Mutating a nanobody against a putative integrase N-terminal domain-containing protein

Target, from a Gammaproteobacteria bacterium: MRQLHFDLLRLLEDDRRGSHATRRARRFALAQAAETLHGLGYRGLRARGFKGRHVDALVAEWRRQGLSDGTVKNRLAHLRWLARRIGKPGIVRKDNASYGVGSPCGT

Starting nanobody, numbered sequentially along the chain: EVQLVESGGGVVQPGGSLRLSCAASGSISGVLLMAWYRQAPGKQRELVALIMSSGVTYSADSVKGRFTISRVNAKDTVYLQMNSLRPEDTALYYCYMLGQNRGIPYEYWGQGTLVTVSS

Structure prediction before any mutation:
């Protein structure tokens, strides 16, 4: 049973902030993430059960699939929205480089 | 421009059955999921059932065991088989499709088909 997809679509239905394009992109990104986690064996996961290890698993899988750094960064932004929505903002680390996505070009 | 066309709504007695269908006009690529939502008078719109492009399905607890979502593989056509209908299933039923084309997300909503369950 894929309760995570249902949870995510319900959370997204409740949030009317942002442009149509932004909300549409978020629906797609989060639905795709839920499908990825299910394929990795995270069955029965609820949205409020989302943890840092699920974020790490998603990023690792996206990098194995060869997704660009820009795509992964964009998906991480949507995961940060989810983390705030469930009251757990810390499950997604602030620095994208900590996930191996686009080294910060520090001066 | 893609349009979703629903059909199959109508008036039915309690315990009856209906089959809703939804077809996209024109070609669609990159569909991630298709779904049915419903909205009863004075209530918030709710997700009823969804089907992923992989074929995996989910139904809301309120309709579990009574409604079955399915799709036809060659076209992006989705069905909702509704059995053992109850008066509380009375609502306007909307088809929904979510996907992307060349990395640009899209979503489409149908206009709705009315289902009335009354004696």
């Amino acid at each position: 049973m894929r309760q995570l997809h249902f949870d995510l679509l319900r959370l997204l239905e409740d949030d009317r902030r942002g442009s149509h394009a932004t909300r549409r992109a978020r629906r797609f990104a989060l639905a795709q993430a839920a499908e990825t986690l299910h394929g990795l064996g995270y069955r029965g996961l609820r949205a409020r059960g989302f943890k840092g290890r699920h974020v790490d698993a998603l990023v690792a899988e996206w990098r194995r699939q060869g997704l660009s750094d820009g795509t992964v960064k964009n998906r991480l932004a949507h995961l940060r929205w989810l983390a705030r929505r469930i009251g757990k903002p810390g499950i997604v680390r602030k620095d994208n480089a900590s996930y191996g996505v686009g080294s910060p070009c520090g001066t | 421009e893609v349009q979703l066309v629903e059909s199959g709504g109508g008036v039915v007695q309690p315990g009856g059955s209906l089959r809703l269908s939804c077809a996209a006009s024109g070609s669609i690529s990159g569909v991630l999921l298709m779904a049915w939502y419903r909205q009863a008078p004075g209530k918030q719109r709710e997700l009823v059932a969804l089907i992923m492009s992989s074929g995996v399905t989910y139904s809301a607890d309120s309709v579990k065991g009574r409604f079955t979502i399915s799709r036809v593989n060659a076209k992006d056509t989705v069905y909702l088989q509704m059995n053992s209908l109850r008066p509380e299933d009375t609502a306007l039923y909307y088809c929904y499709m979510l996907g992307q084309n060349r990395g640009i997300p899209y979503e489409y909503w149908g206009q709705g088909t009315l289902v009335t369950v009354s004696s």

All structures and binding outcomes here were computed, and none came from an assay.

1. L33T changed a CDR1 leucine that only grazed target Ala31. The mutant was predicted to keep the starting affinity and was not carried forward. Thr33 packed and hydrogen-bonded against target His5, while the bond to target Glu35 passed from binder Ser54 to Ser53, all for no apparent net benefit.

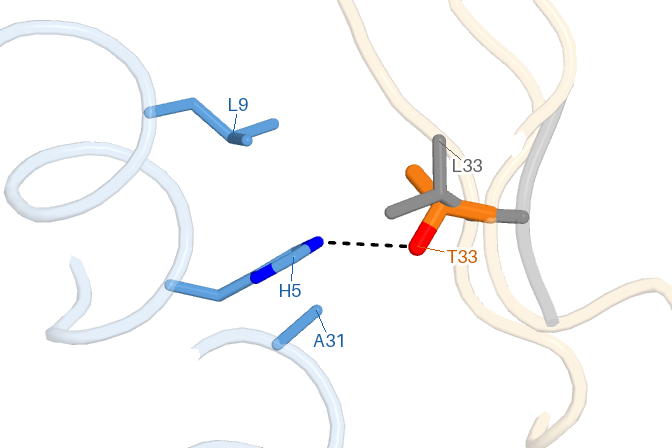
L33T near target His5, Leu9 and Ala31, with the old side chain gray, the new one orange and target residues blue. In every panel, a dashed line is a polar contact in that particular model; the text goes by what most predictions agree on, which may be fewer bonds.

2. Y96I replaced a CDR3 tyrosine at the fringe of target Arg27. Modelled binding was essentially unchanged, so the starting design stayed. Ile96 made no lasting contact, and binder Pro105 lost its backbone hydrogen bond to target Arg24. Binder Tyr37 now packed against target Glu13, perhaps compensating.

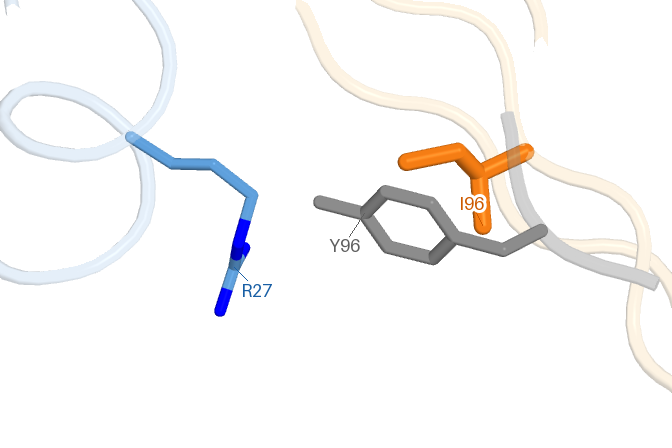
Y96I with target Arg27.

3. L33Y returned to the leucine grazing target Ala31. The way I read the prediction, it was a loss for binding. No reliable bound arrangement emerged, but since threonine was tolerated, I suspect the aromatic ring needed too much room.

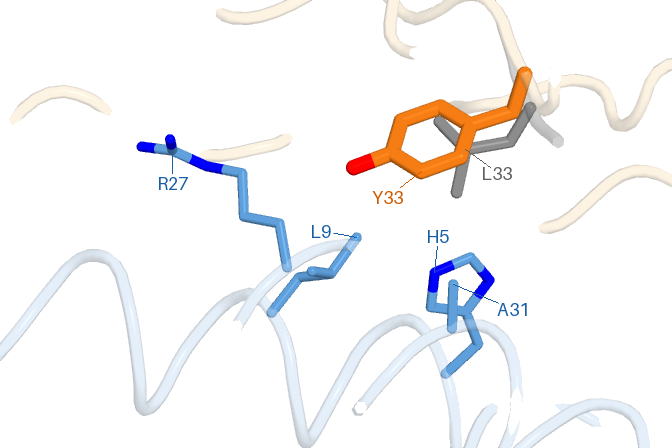
L33Y with target His5, Leu9, Arg27 and Ala31.

4. L32A/L33Y/G99L/E107R altered CDR1 and CDR3. Leu32 had packed against target Phe28, Ala31 and Gln32, Leu33 and Gly99 had brushed Ala31 and Phe28 respectively, and Glu107 had lain against target Arg24 while salt-bridging Arg27. Computed affinity moved sharply downward, and the complex could not be modelled convincingly. Placing arginine beside target arginines plausibly hurt, but the mutations cannot be separated, and L33Y was already unfavorable.

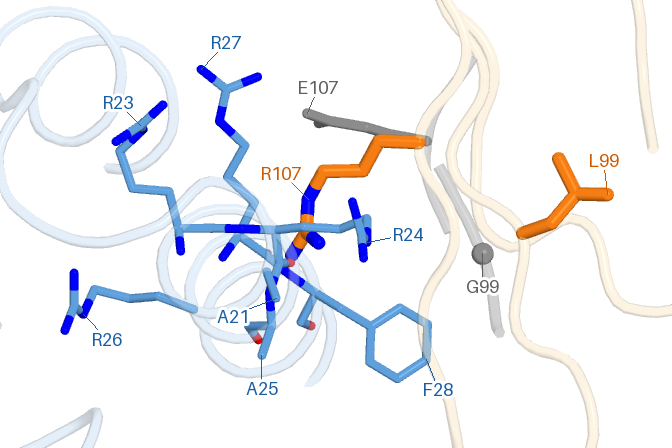
E107R and G99L laid onto the earlier design's pose, with target Ala21 and Arg23 through Phe28.

5. L33F/Y58F/L98R/Y106K involved all the CDRs. Tyr58 had rested on target Arg2, Gln3 and Phe6, and Leu98 on Arg27 and Phe28, while Leu33 and Tyr106 had skimmed Ala31 and Arg24. One would expect this mutant to bind much more weakly than the start. Its placement was uncertain, though added positive charge near target arginines was a reasonable suspect.

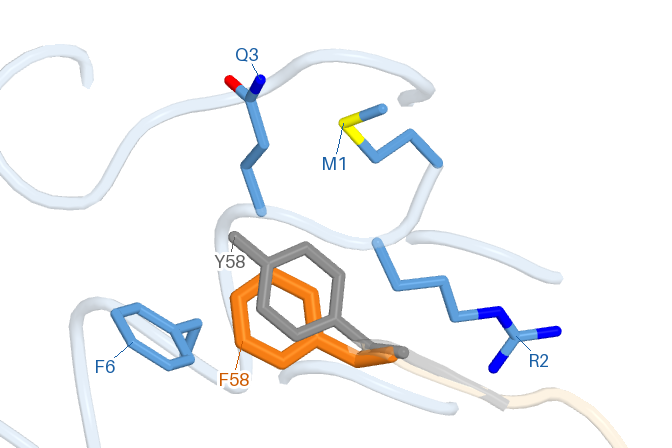
Y58F laid onto the earlier design's pose, with target Met1, Arg2, Gln3 and Phe6.

6. L98M changed only the CDR3 leucine lying against target Arg27 and Phe28. The mutant was predicted to lose affinity and gave no trustworthy binding geometry. Methionine is also hydrophobic, so leucine's compact, branched shape may have mattered.

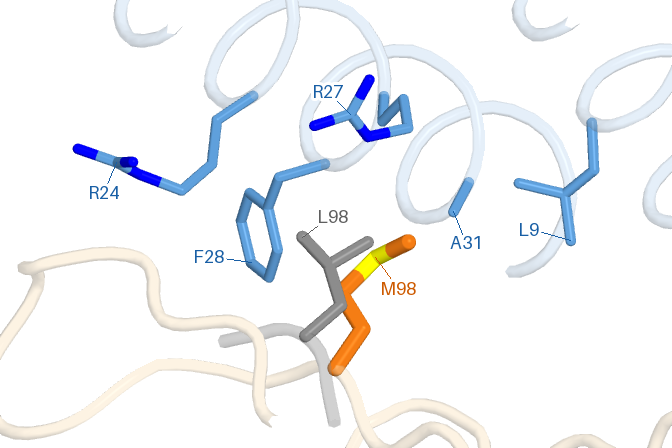
L98M with target Leu9, Arg24, Arg27, Phe28 and Ala31.

7. S54T/Y58F/G99L/Y106D combined CDR2 and CDR3 mutations. Ser54 had hydrogen-bonded to target Glu35, Tyr58 had covered Arg2, Gln3 and Phe6, and Gly99 and Tyr106 had lightly met Phe28 and Arg24. Carrying these, the binder was badly impaired in predicted binding. Without a dependable complex, I could not single out a cause.

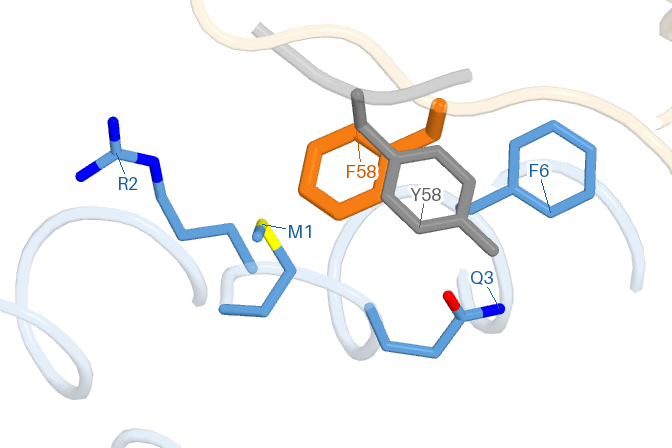
Y58F with target Met1, Arg2, Gln3 and Phe6.

8. Y58T shrank the CDR2 residue resting on target Arg2, Gln3 and Phe6. By the prediction, this was a large gain for binding, and it became the best design so far. Thr58 still packed against Gln3 and Phe6 but no longer against Arg2. My inference is that a smaller side chain let CDR2 settle more comfortably against the target's N-terminus.

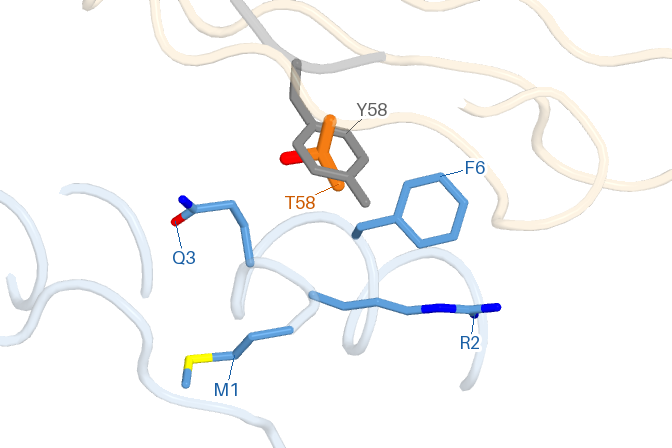
Y58T with target Met1, Arg2, Gln3 and Phe6.

9. T57I, added on top of Y58T, replaced a CDR2 threonine that scarcely reached target Gln3. Computed affinity moved upward, making this the best design so far. Ile57 had no persistent target contact, so its contacts did not explain the gain. An effect on local backbone shape was possible.

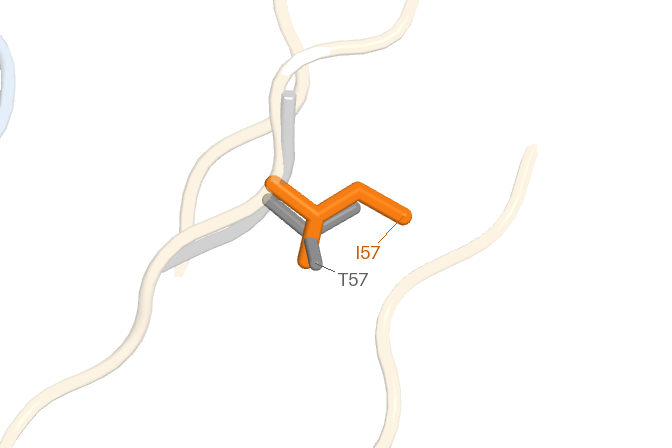
T57I, with no target residue close enough to be drawn.

10. L98F put a ring in place of the leucine against target Arg27 and Phe28. One would expect much weaker binding than with the best design so far. No credible bound model resulted. Together with L98M, this suggested a spot fitted to leucine, where hydrophobicity alone was not enough.

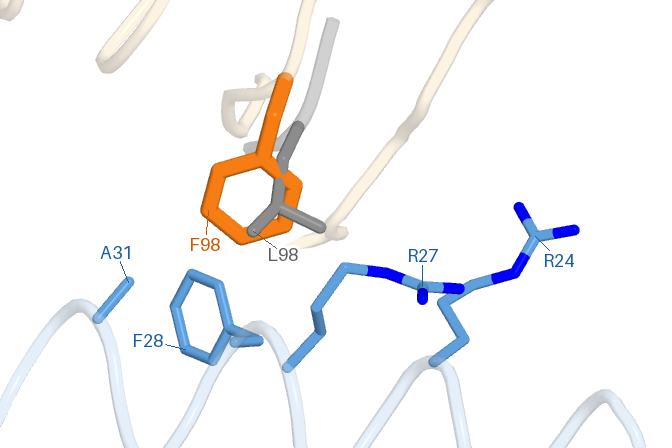
L98F with target Arg24, Arg27, Phe28 and Ala31.

11. Y96G removed a side chain that, in the best design so far, hydrogen-bonded to target Arg27. The mutant was predicted to lose a great deal of affinity. Gly96 made no stable contact, and binder Pro105 lost its backbone bond to target Arg24. Isoleucine had shed that bond without penalty in the starting design, so the likelier problem was the loss of bulk supporting CDR3.

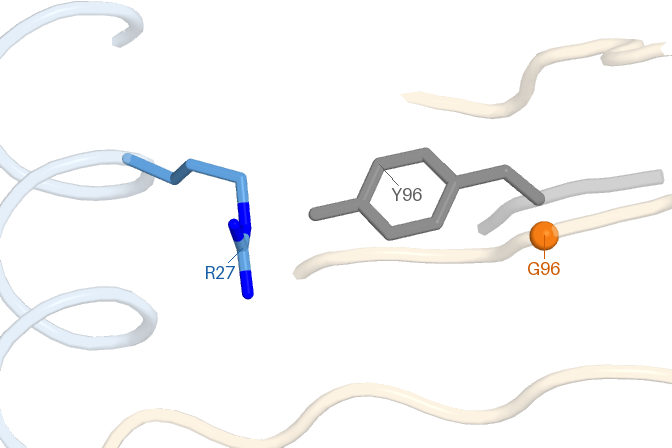
Y96G with target Arg27.

12. L32Y/L33V/S59I/Q100S touched every CDR. Leu32 had packed against target Phe28, Ala31 and Gln32, Leu33 by now against Leu9, and Gln100 against Phe28, while Ser59 had grazed Phe6. Modelled binding was severely impaired, with no clear docking arrangement. Disturbing the packing around Phe28 may have contributed, though no mutation was isolated.

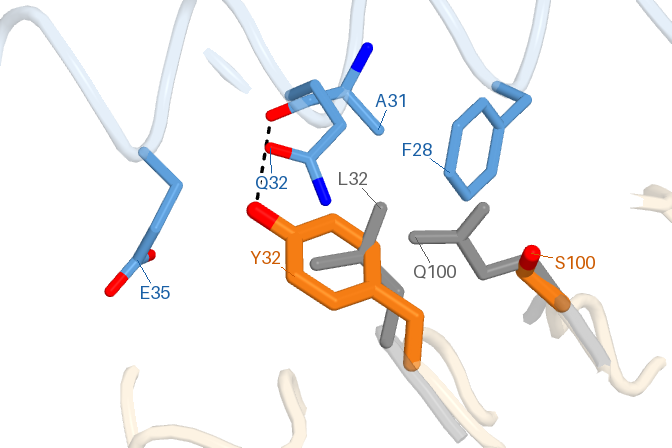
L32Y and Q100S with target Phe28, Ala31, Gln32 and Glu35.

13. T58H enlarged the CDR2 threonine, which at this stage packed only against target Phe6. As I read the prediction, it was a large loss for binding. His58 reached both Gln3 and Phe6, but binder Leu33 lost its packing on target Leu9, and binder Tyr96 its hydrogen bond to target Arg27. The ring probably nudged the nanobody out of position, consistent with tyrosine's poorer showing here.

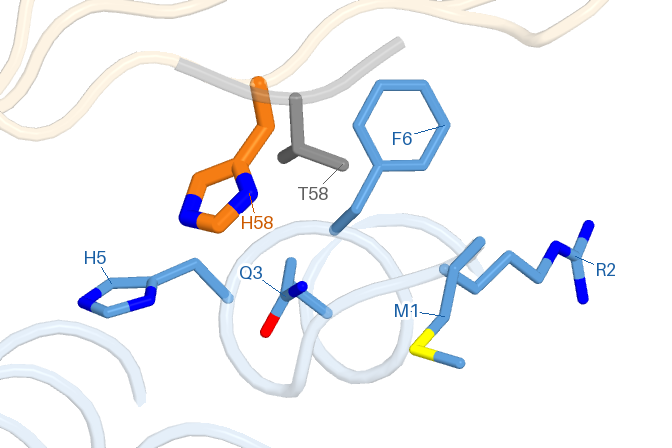
T58H with target Met1, Arg2, Gln3, His5 and Phe6.

14. G99L gave a side chain to the CDR3 glycine bordering target Phe28. Computed affinity fell steeply. Leu99 still only brushed Phe28, so the contacts offered no explanation. The loop may have needed a backbone conformation that glycine adopts easily. This mutation could also have contributed to the outcomes of mutants 4 and 7.

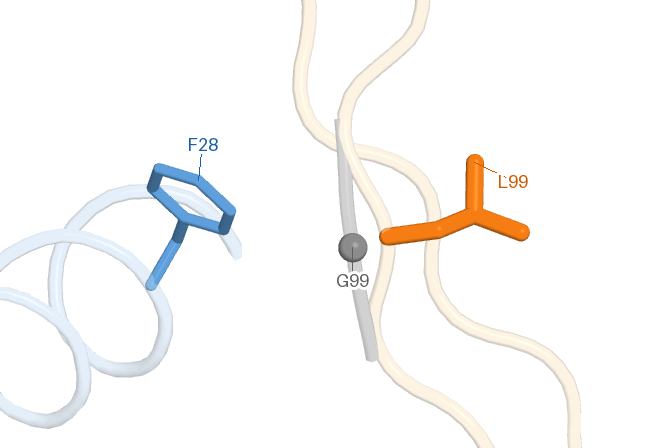
G99L with target Phe28.

15. M34V/T58S/S59V/R102G included Met34 in CDR1 and Arg102 in CDR3, neither in regular contact with the target. Thr58 had packed against target Phe6, and Ser59 had grazed it. One would expect this mutant to bind more tightly, and it became the best design so far. Ser58 packed against Gln3 and Phe6 and hydrogen-bonded to the Gln3 backbone, Val59 skimmed Arg2 and Phe6, and binder Asp61 gained a salt bridge to target Arg2. Val34 and Gly102 stayed clear of the target. A closer fit at the N-terminus seemed plausible, but no single mutation could take the credit.

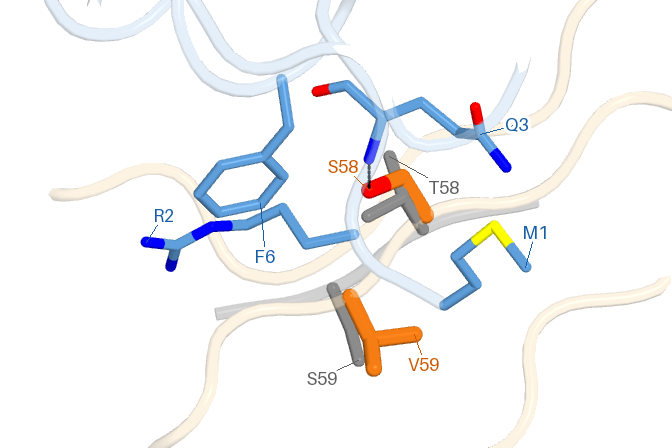
T58S and S59V with target Met1, Arg2, Gln3 and Phe6.

16. S58N/V59I/Y96R/P105L changed the serine bound to target Gln3 and Phe6 and the valine skimming Arg2 and Phe6. Tyr96 now only grazed target Arg27, while Pro105 packed against Phe28 and bonded through its backbone to Arg24. The mutant was predicted to lose substantial affinity. Asn58 kept serine's contacts, and Ile59 brushed only Phe6. Leu105 kept Phe28 but lost the Arg24 bond, and Arg96 salt-bridged target Glu13 while pressing against the like-charged Arg27. Repulsion or the loss of proline's rigidity may have outweighed the new bridge.

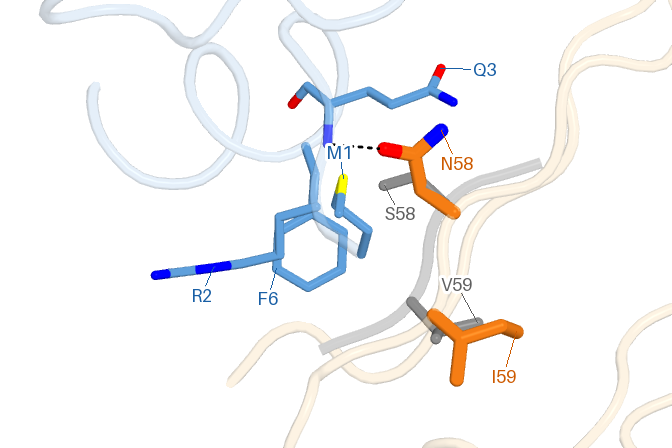
S58N and V59I with target Met1, Arg2, Gln3 and Phe6.

17. L32K/Y96G/P105G/E107Y replaced the leucine on target Phe28, Ala31 and Gln32 and the tyrosine near Arg27. It also removed the proline contacting Arg24 and Phe28 and the glutamate lying on Arg24 and paired with Arg27. Predicted binding was heavily impaired, and no convincing complex emerged. Y96G had been damaging alone, and giving up the salt bridge and hydrophobic packing probably did not help.

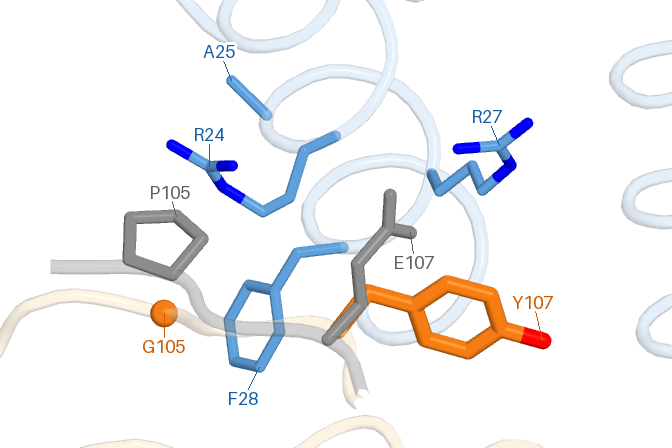
E107Y and P105G laid onto the earlier design's pose, with target Arg24, Ala25, Arg27 and Phe28.

The best design overall was mutant 15, carrying M34V/T57I/Y58S/S59V/R102G relative to the start. It was predicted to bind far better than the starting nanobody, with a confidently modelled interface.

Final sequence: EVQLVESGGGVVQPGGSLRLSCAASGSISGVLLVAWYRQAPGKQRELVALIMSSGVISVADSVKGRFTISRVNAKDTVYLQMNSLRPEDTALYYCYMLGQNGGIPYEYWGQGTLVTVSS

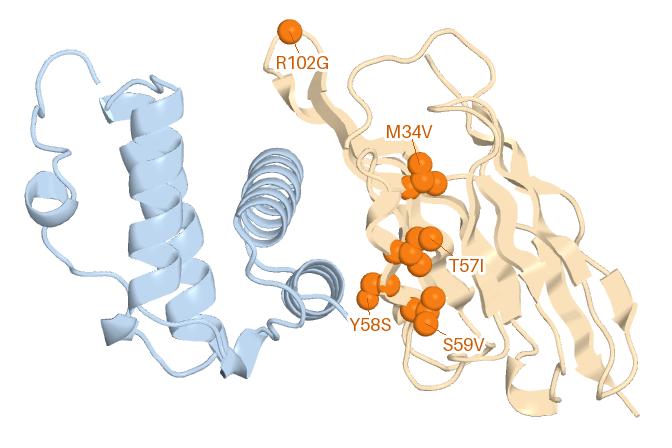
The final complex, with the target pale blue, the binder pale orange and side chains that differ from the start as orange spheres.

Along the target's N-terminal loop and the helix after it, the predictions favored a small hydroxyl side chain at binder position 58, facing target Gln3 and Phe6, with isoleucine beside it at 57. Binder Leu33, Leu47, Leu50, Met52, Val56 and Ala60 supplied nonpolar packing across target Gln3, His5, Phe6, Leu9 and His38. Polar contacts joined binder Asp61 to target Arg2, Arg45 to Glu13 and Ser54 to Glu35, though none was tested alone.

Around target Arg24, Arg27 and Phe28, the predictions favored leucine at binder position 98, glycine at 99 and a substantial side chain at 96. Binder Leu32, Gln100 and Pro105 covered Phe28, and Glu107 supplied a negative partner for Arg27. These were changed only in combinations, so the case for keeping them was less direct. The models argued against rings at 33, 58 and 98 and, more tentatively, against extra positive charge facing the target's arginines.